Interviewer: We start with a nanobody against RutF, an NADH-FMN oxidoreductase of the flavin reductase family from Streptomycetaceae.

Target: MSTHVARRPGSAGDSAAAPEPDATVFRRAMGHLPTGVTVITAGSGGATEAVTASSVTSVSLDPLLVLVSIGANGRLRGAIEDAGGFAVNVLAEDQAELSAAFAARDRPRGLTAQERLGGRVGDSGHVLLADAVFSLECRTEHCYPGGDHVLFLGRVGAVHVADPVRPPLIHHQGGYAALRH

Starting nanobody: QVQLVETGGGLVQTGGSLRLSCKASGRDFDFYAVGWFRQAPGKERDFVAKITGSGSYTTYADSVKGRFTISRDNASNMVYLLMNNLKPEDTAVYYCAAKRITGYNRNTAEDFAYWGQGTQVTVSS

The two are predicted to dock like this:
């Protein structure tokens, strides 16, 4: 004869909150979403800072607004604050080495970064990537807390598009890829 | 929105030192650049020093470079102005001011939206 001991409602096992998902699992899952690749630049000359980022989000056509997410404690955040803006540079498929260089912890800065990116400075005072698919020169319109990041809403003041348009660099599953047509 | 209160002013001899403090209240203090300005009687407010929201960048008026140091502690919502080797021409009311880290980053009073009440610094001969 089976004896069933009834569980009391509200037993002690229900006092713990469900744990937050593991960040490694989250990051791996996000890797399944293919993205373009950008280098976000702020300032020029000795003040140049630049970091590889997955992509930019288009926000508005009137006014022209984009959104970038920048590490809150990194040098680029400070450079964007100092310059009052930034540039978005979309990498072409043959620029994977630049992507890797500006993603690294020991990434170039200052004049070395400016020269590595091709030496061009836009009218906004930000370094622009030579031979990018396209670049946007932005002034910071708003900023928002985003956990360990700052979300910068950029007002687009200039658009530079390669002619002819170059095929973009793609990032997927921790690796670089190219579009097939 | 941020509210600012200055302390640390006073009377000091030429060559002396003072440290001004600016206590901020409100949320997200690291989203505000902070500047110090000063105003002598009959003059406009003059730029003294500025620090970015993160604290990574500082800017100084030429007249105070090498003598004054701006710093911040975002954990305590504090900005400091350490003033060394003070001169009679440093005599003024000193104001801290804040702006959101957006738009152009200029060293003019018009660029700053939030202001403290001021603290008097007097440097005697």

How does it sit?

Designer: Every structure and outcome here is a computed prediction, with no experiment behind it. Numbering runs sequentially along each chain, without an antibody scheme.

The nanobody spans a target helix and neighbouring strands. At the helix, D30 in CDR1 forms a salt bridge with the target's R77. In CDR2, T52, G53 and S54 gather around the target's E81, and Y57 lies along the same helix. At the strands, the binder's F31 covers a largely nonpolar patch, while CDR3 follows target residues 139 to 143.

Interviewer: What does T52I/Y57F/I101L do?

Designer: Predicted binding is far weaker, and the variant has no reliable pose. In the parent sequence, meaning the best design so far, T52 and I101 both touch the target's E81, and Y57 covers its G78, A79 and D82. Losing two hydroxyls beside acidic residues may hurt, but the three substitutions can't be judged separately.

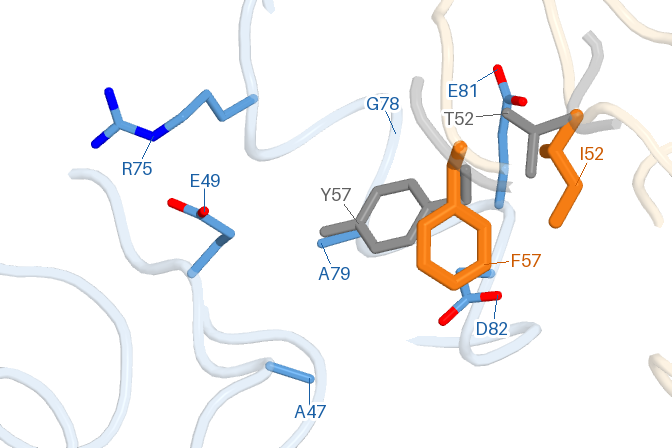
Y57F and T52I overlaid on the parent pose near target G78, A79, E81 and D82, with old side chains gray, new ones orange and target residues blue. Each close-up shows one of several predicted models, with close polar atoms joined by dashes; a bond that most other predictions lack is treated as absent in the text.

Interviewer: And S54N, in CDR2?

Designer: It is far inferior by the score. Serine rests against the target's R77 and makes a backbone hydrogen bond to its E81; with asparagine, the nanobody can't be placed confidently. Both are polar, so I suspect there is little room for a larger side chain.

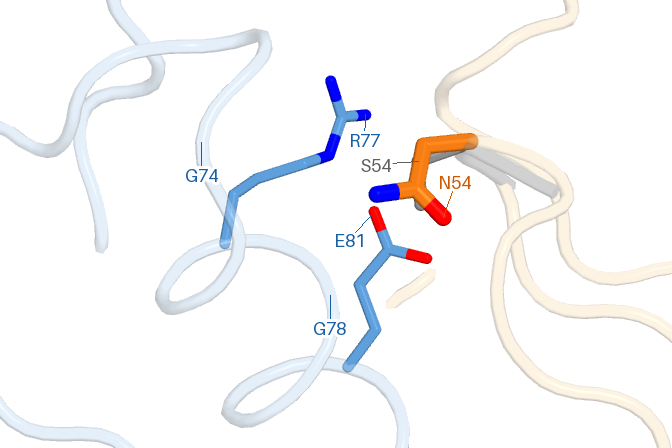
S54N overlaid on the parent pose, beside target R77, G78 and E81.

Interviewer: How about G53T/Y57V/N105L?

Designer: Predicted binding is much weaker, with no dependable pose. The backbone of G53 hydrogen-bonds to the target's E81, and N105 in CDR3 bonds to the backbone of the target's D82. Threonine could crowd the loop, valine offers less surface than tyrosine, and leucine's side chain can't hydrogen-bond. Any of these might contribute.

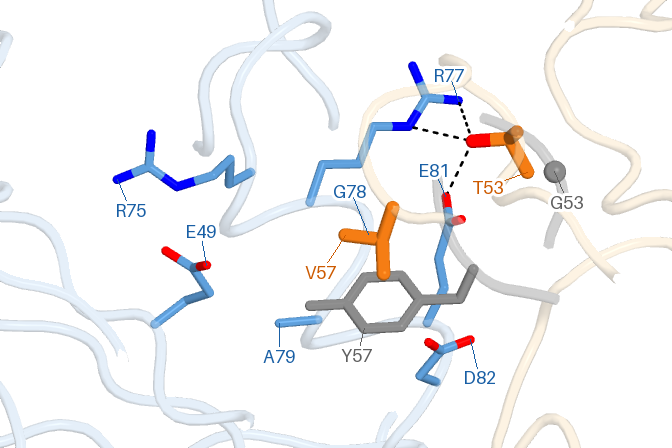
Y57V and G53T with target R77, G78, A79, E81 and D82.

Interviewer: What happens with A109P?

Designer: It is about level by the score, so the parent sequence stays. Neither alanine nor proline at this CDR3 position keeps in contact with the target, and the loop appears to tolerate the more constrained backbone.

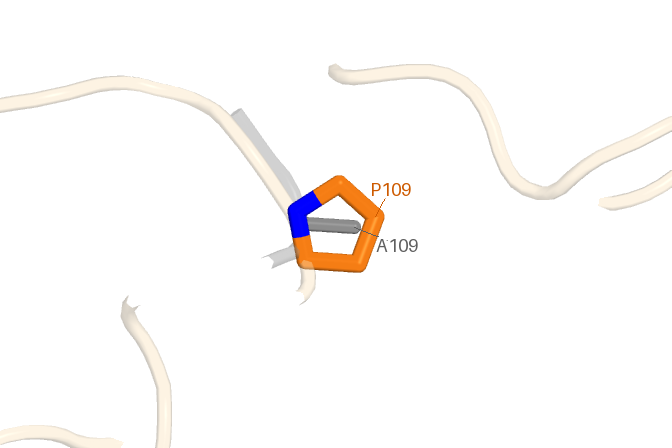
A109P, with no target residue close enough to be drawn.

Interviewer: And F31M/I101P/A109P?

Designer: Predicted binding is stronger, and all three substitutions carry forward. M31 covers the same target patch as phenylalanine did: C143, Y144, P145 and V150. P101 still touches the target's C143 but leaves its E81. Hydrogen bonds from G53 to target E81 and from R100 to target C143 disappear, as does T102's packing against target H142.

Those losses don't explain a gain. Flexible methionine may fit the patch better, or proline may steady CDR3. A109P did little alone, which points toward the other two without separating them.

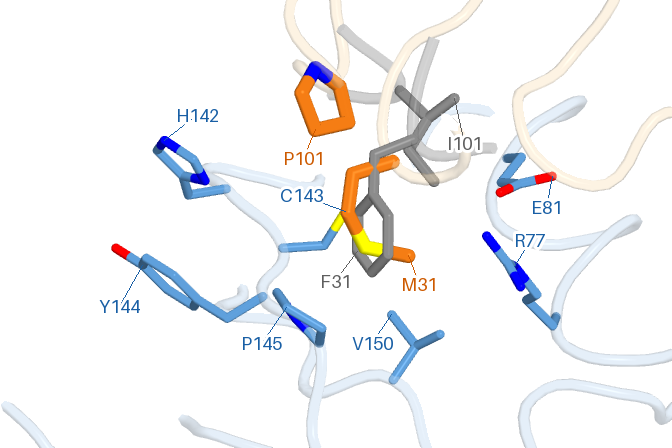
F31M and I101P with target E81, C143, Y144, P145 and V150.

Interviewer: What does S54Y do to that new parent sequence?

Designer: It makes predicted binding far weaker. Serine now holds the target's E81 through both backbone and side-chain hydrogen bonds, whereas the tyrosine variant has no trustworthy placement. Tyrosine also has a hydroxyl, but its bulky ring probably carries it too far out.

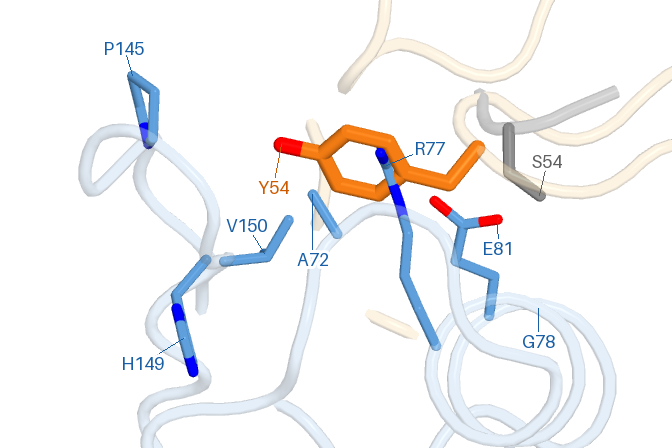
S54Y overlaid on the parent pose, with target R77, E81, H149 and V150.

Interviewer: How does M31N/Y57L/T102P fare?

Designer: By the score it is far inferior, and its pose is uncertain. Asparagine brings a polar amide to M31's nonpolar patch, and leucine removes the ring lying on the helix. Proline restricts the backbone where T102 grazes the target's T140 and E141. Each is a plausible cost, though none is isolated.

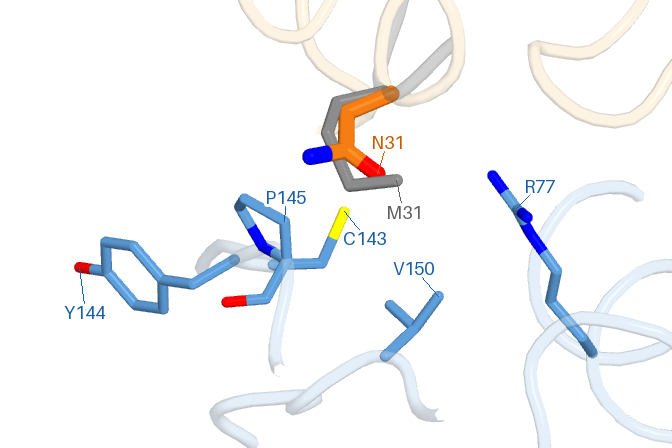
M31N overlaid on the parent pose, by target C143, Y144, P145 and V150.

Interviewer: What about reversing a CDR3 charge with R100E?

Designer: That variant is superior by the score and becomes the parent sequence. Arginine no longer had a lasting target contact, and glutamate only brushes the target's H142, which explains little. The new charge might suit the local electrostatics or the loop's own conformation.

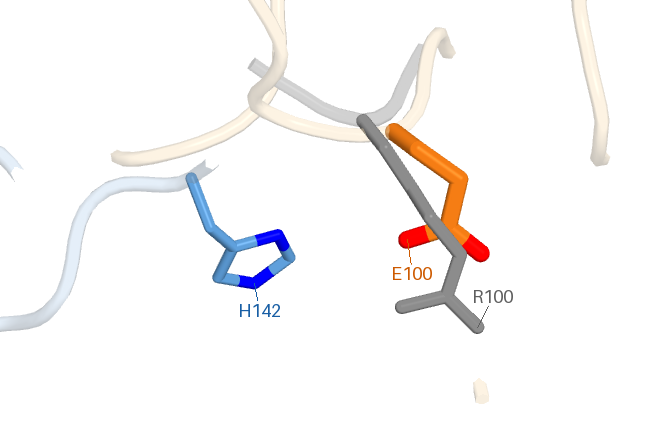
R100E beside target H142.

Interviewer: And S54L/Y104K/N105G?

Designer: Predicted binding is far weaker, and no convincing pose emerges. The substitutions remove the S54 hydroxyl that bonds to target E81, the Y104 ring that skims target R139, and the N105 amide that bonds to target D82. Given the other variants at 54, leucine alone might be enough, but I can't apportion the loss.

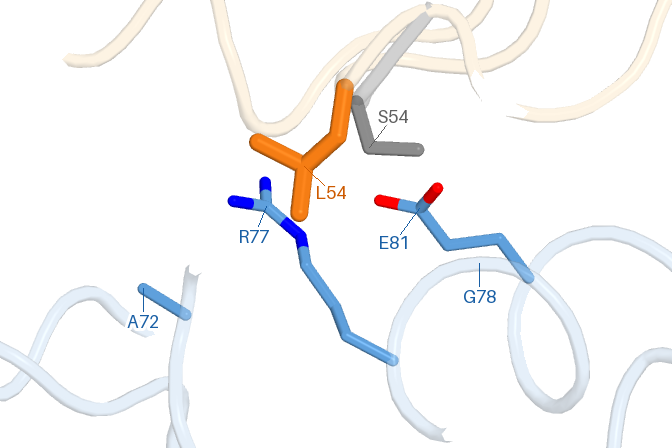
S54L overlaid on the parent pose, near target R77, G78 and E81.

Interviewer: What comes of M31W/G53K/Y104W?

Designer: Much weaker predicted binding, without a settled pose. All three residues grow. G53 lies just against the target's R77 and E81, so lysine might pair with the glutamate, but it could also crowd the helix or repel the arginine. Tryptophan may be too large for M31's patch as well.

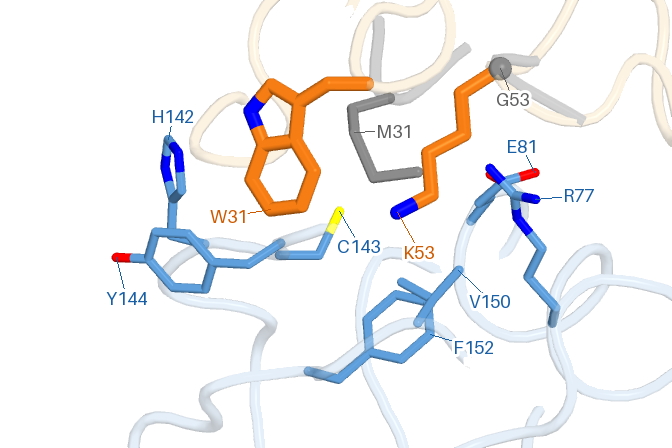
M31W and G53K overlaid on the parent pose, with target R77, E81, C143, Y144 and V150.

Interviewer: Suppose M31F restores the original residue?

Designer: The variant is far inferior by the score. Methionine's packing on the strands gives way to an uncertain pose, although phenylalanine occupied that very patch in the starting design. The binder has since acquired E100, P101 and P109, so I infer that what fits at 31 depends on CDR3.

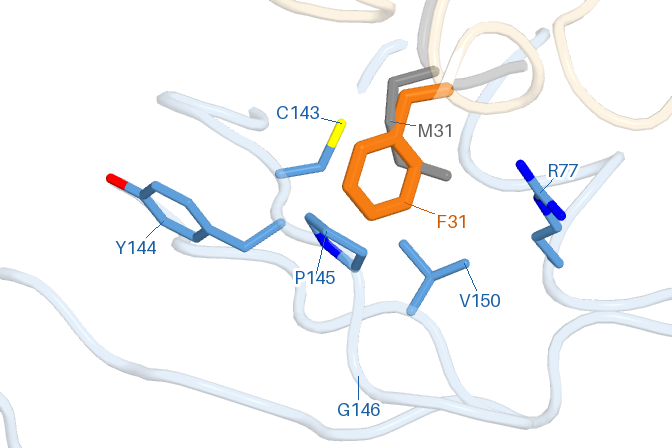
M31F with target C143, Y144, P145 and V150.

Interviewer: How does N105Y do?

Designer: Predicted binding is far weaker. Asparagine hydrogen-bonds to the target's D82 backbone near the end of the helix, and with tyrosine there is no reliable pose. A short amide probably has a reach and geometry that the large ring can't reproduce.

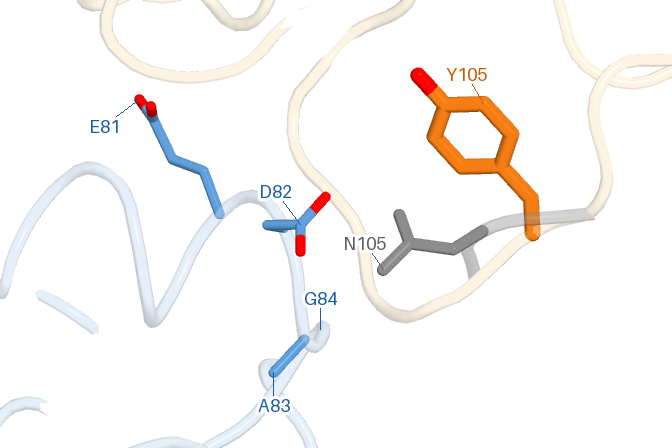
N105Y beside target E81, D82, A83 and G84.

Interviewer: And Y57M?

Designer: It is inferior by the score, so tyrosine stays. Methionine keeps the contact with the target's D82 but loses its G78 and A79. Those small residues likely leave a flat stretch of helix that a broad ring covers better than a narrow chain.

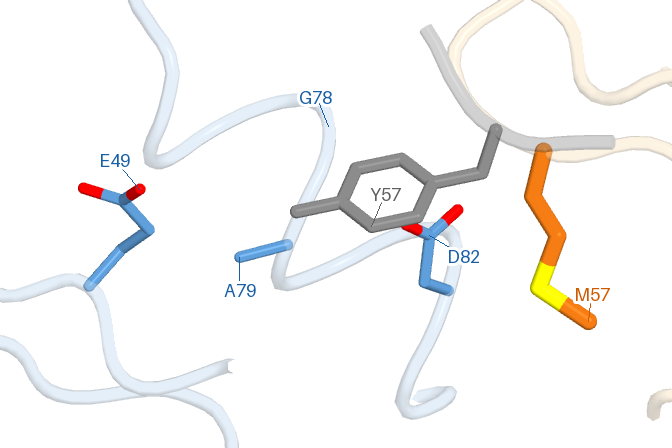
Y57M with target E49, G78, A79 and D82.

Interviewer: What about D28I, in CDR1?

Designer: Predicted binding is weaker. Either residue touches the target's P145, but the binder's D30 loses its salt bridge to target R77, while Y104 gains a hydrogen bond to target R139. Aspartate may help position CDR1 for that salt bridge, and the new bond apparently doesn't compensate.

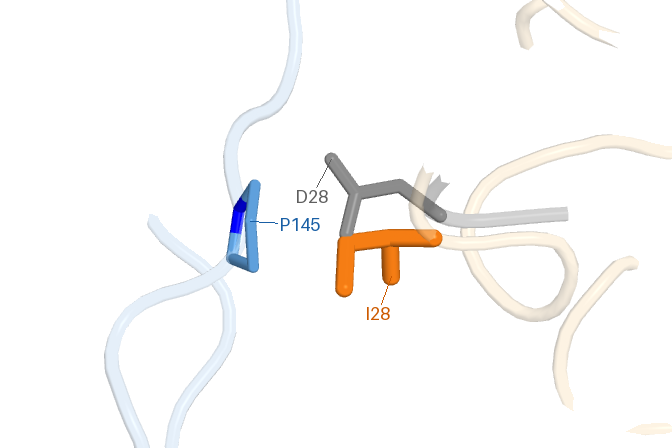
D28I beside target P145.

Interviewer: What does Y104N do?

Designer: It gives stronger predicted binding and is kept. Tyrosine made only glancing contact with the target's R139, and asparagine has no persistent partner, so the contacts don't account for the gain. Perhaps shedding an underused ring helps the neighbouring G103 and N105 settle.

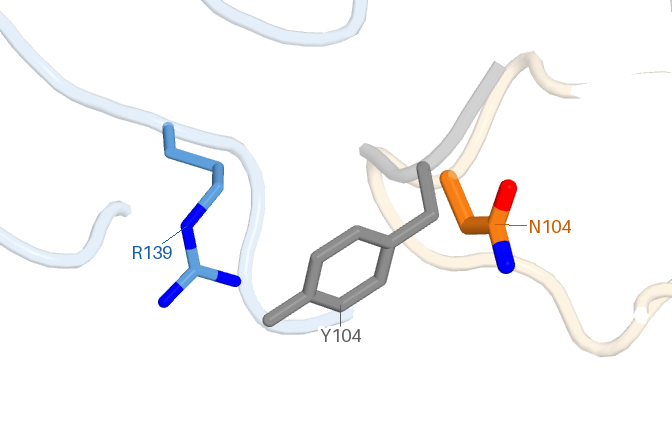
Y104N with target R139.

Interviewer: Which design is best overall?

Designer: The one carrying F31M/R100E/I101P/Y104N/A109P. It is far superior to the start by the score, with a confidently predicted interface.

Its sequence: QVQLVETGGGLVQTGGSLRLSCKASGRDFDMYAVGWFRQAPGKERDFVAKITGSGSYTTYADSVKGRFTISRDNASNMVYLLMNNLKPEDTAVYYCAAKEPTGNNRNTPEDFAYWGQGTQVTVSS

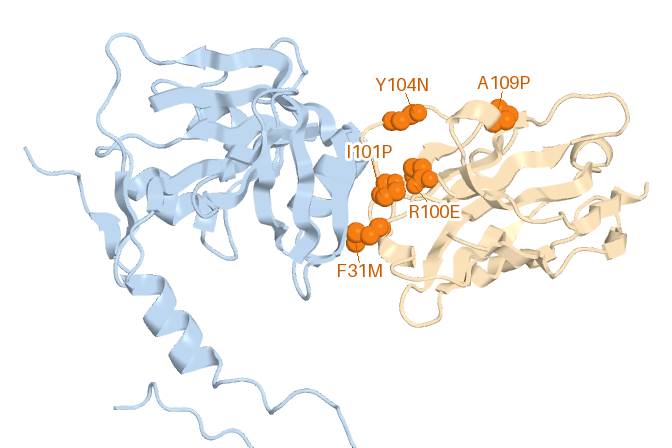
The whole final complex, with the target pale blue, the binder pale orange and side chains that differ from the start as orange spheres.

Interviewer: So what does this target want from a binder?

Designer: At the helix, the predictions favor an acidic D30 paired with target R77, a small S54 hydrogen-bonding to target E81 with T52 alongside, an aromatic Y57 over target G78 and A79, and the N105 amide reaching the backbone of target D82.

At the strands, they favor a flexible, nonpolar M31 together with the altered CDR3. In the best design, that loop pairs backbone to backbone, P101 with target C143 and G103 with target T140, and P101 also rests on target H142. Glutamate at 100 and asparagine at 104 are preferred despite making little or no contact.

The predictions argue against enlarging the binder's S54 or N105, giving up the ring at 57, putting isoleucine at 28, or restoring phenylalanine at 31 once CDR3 has changed.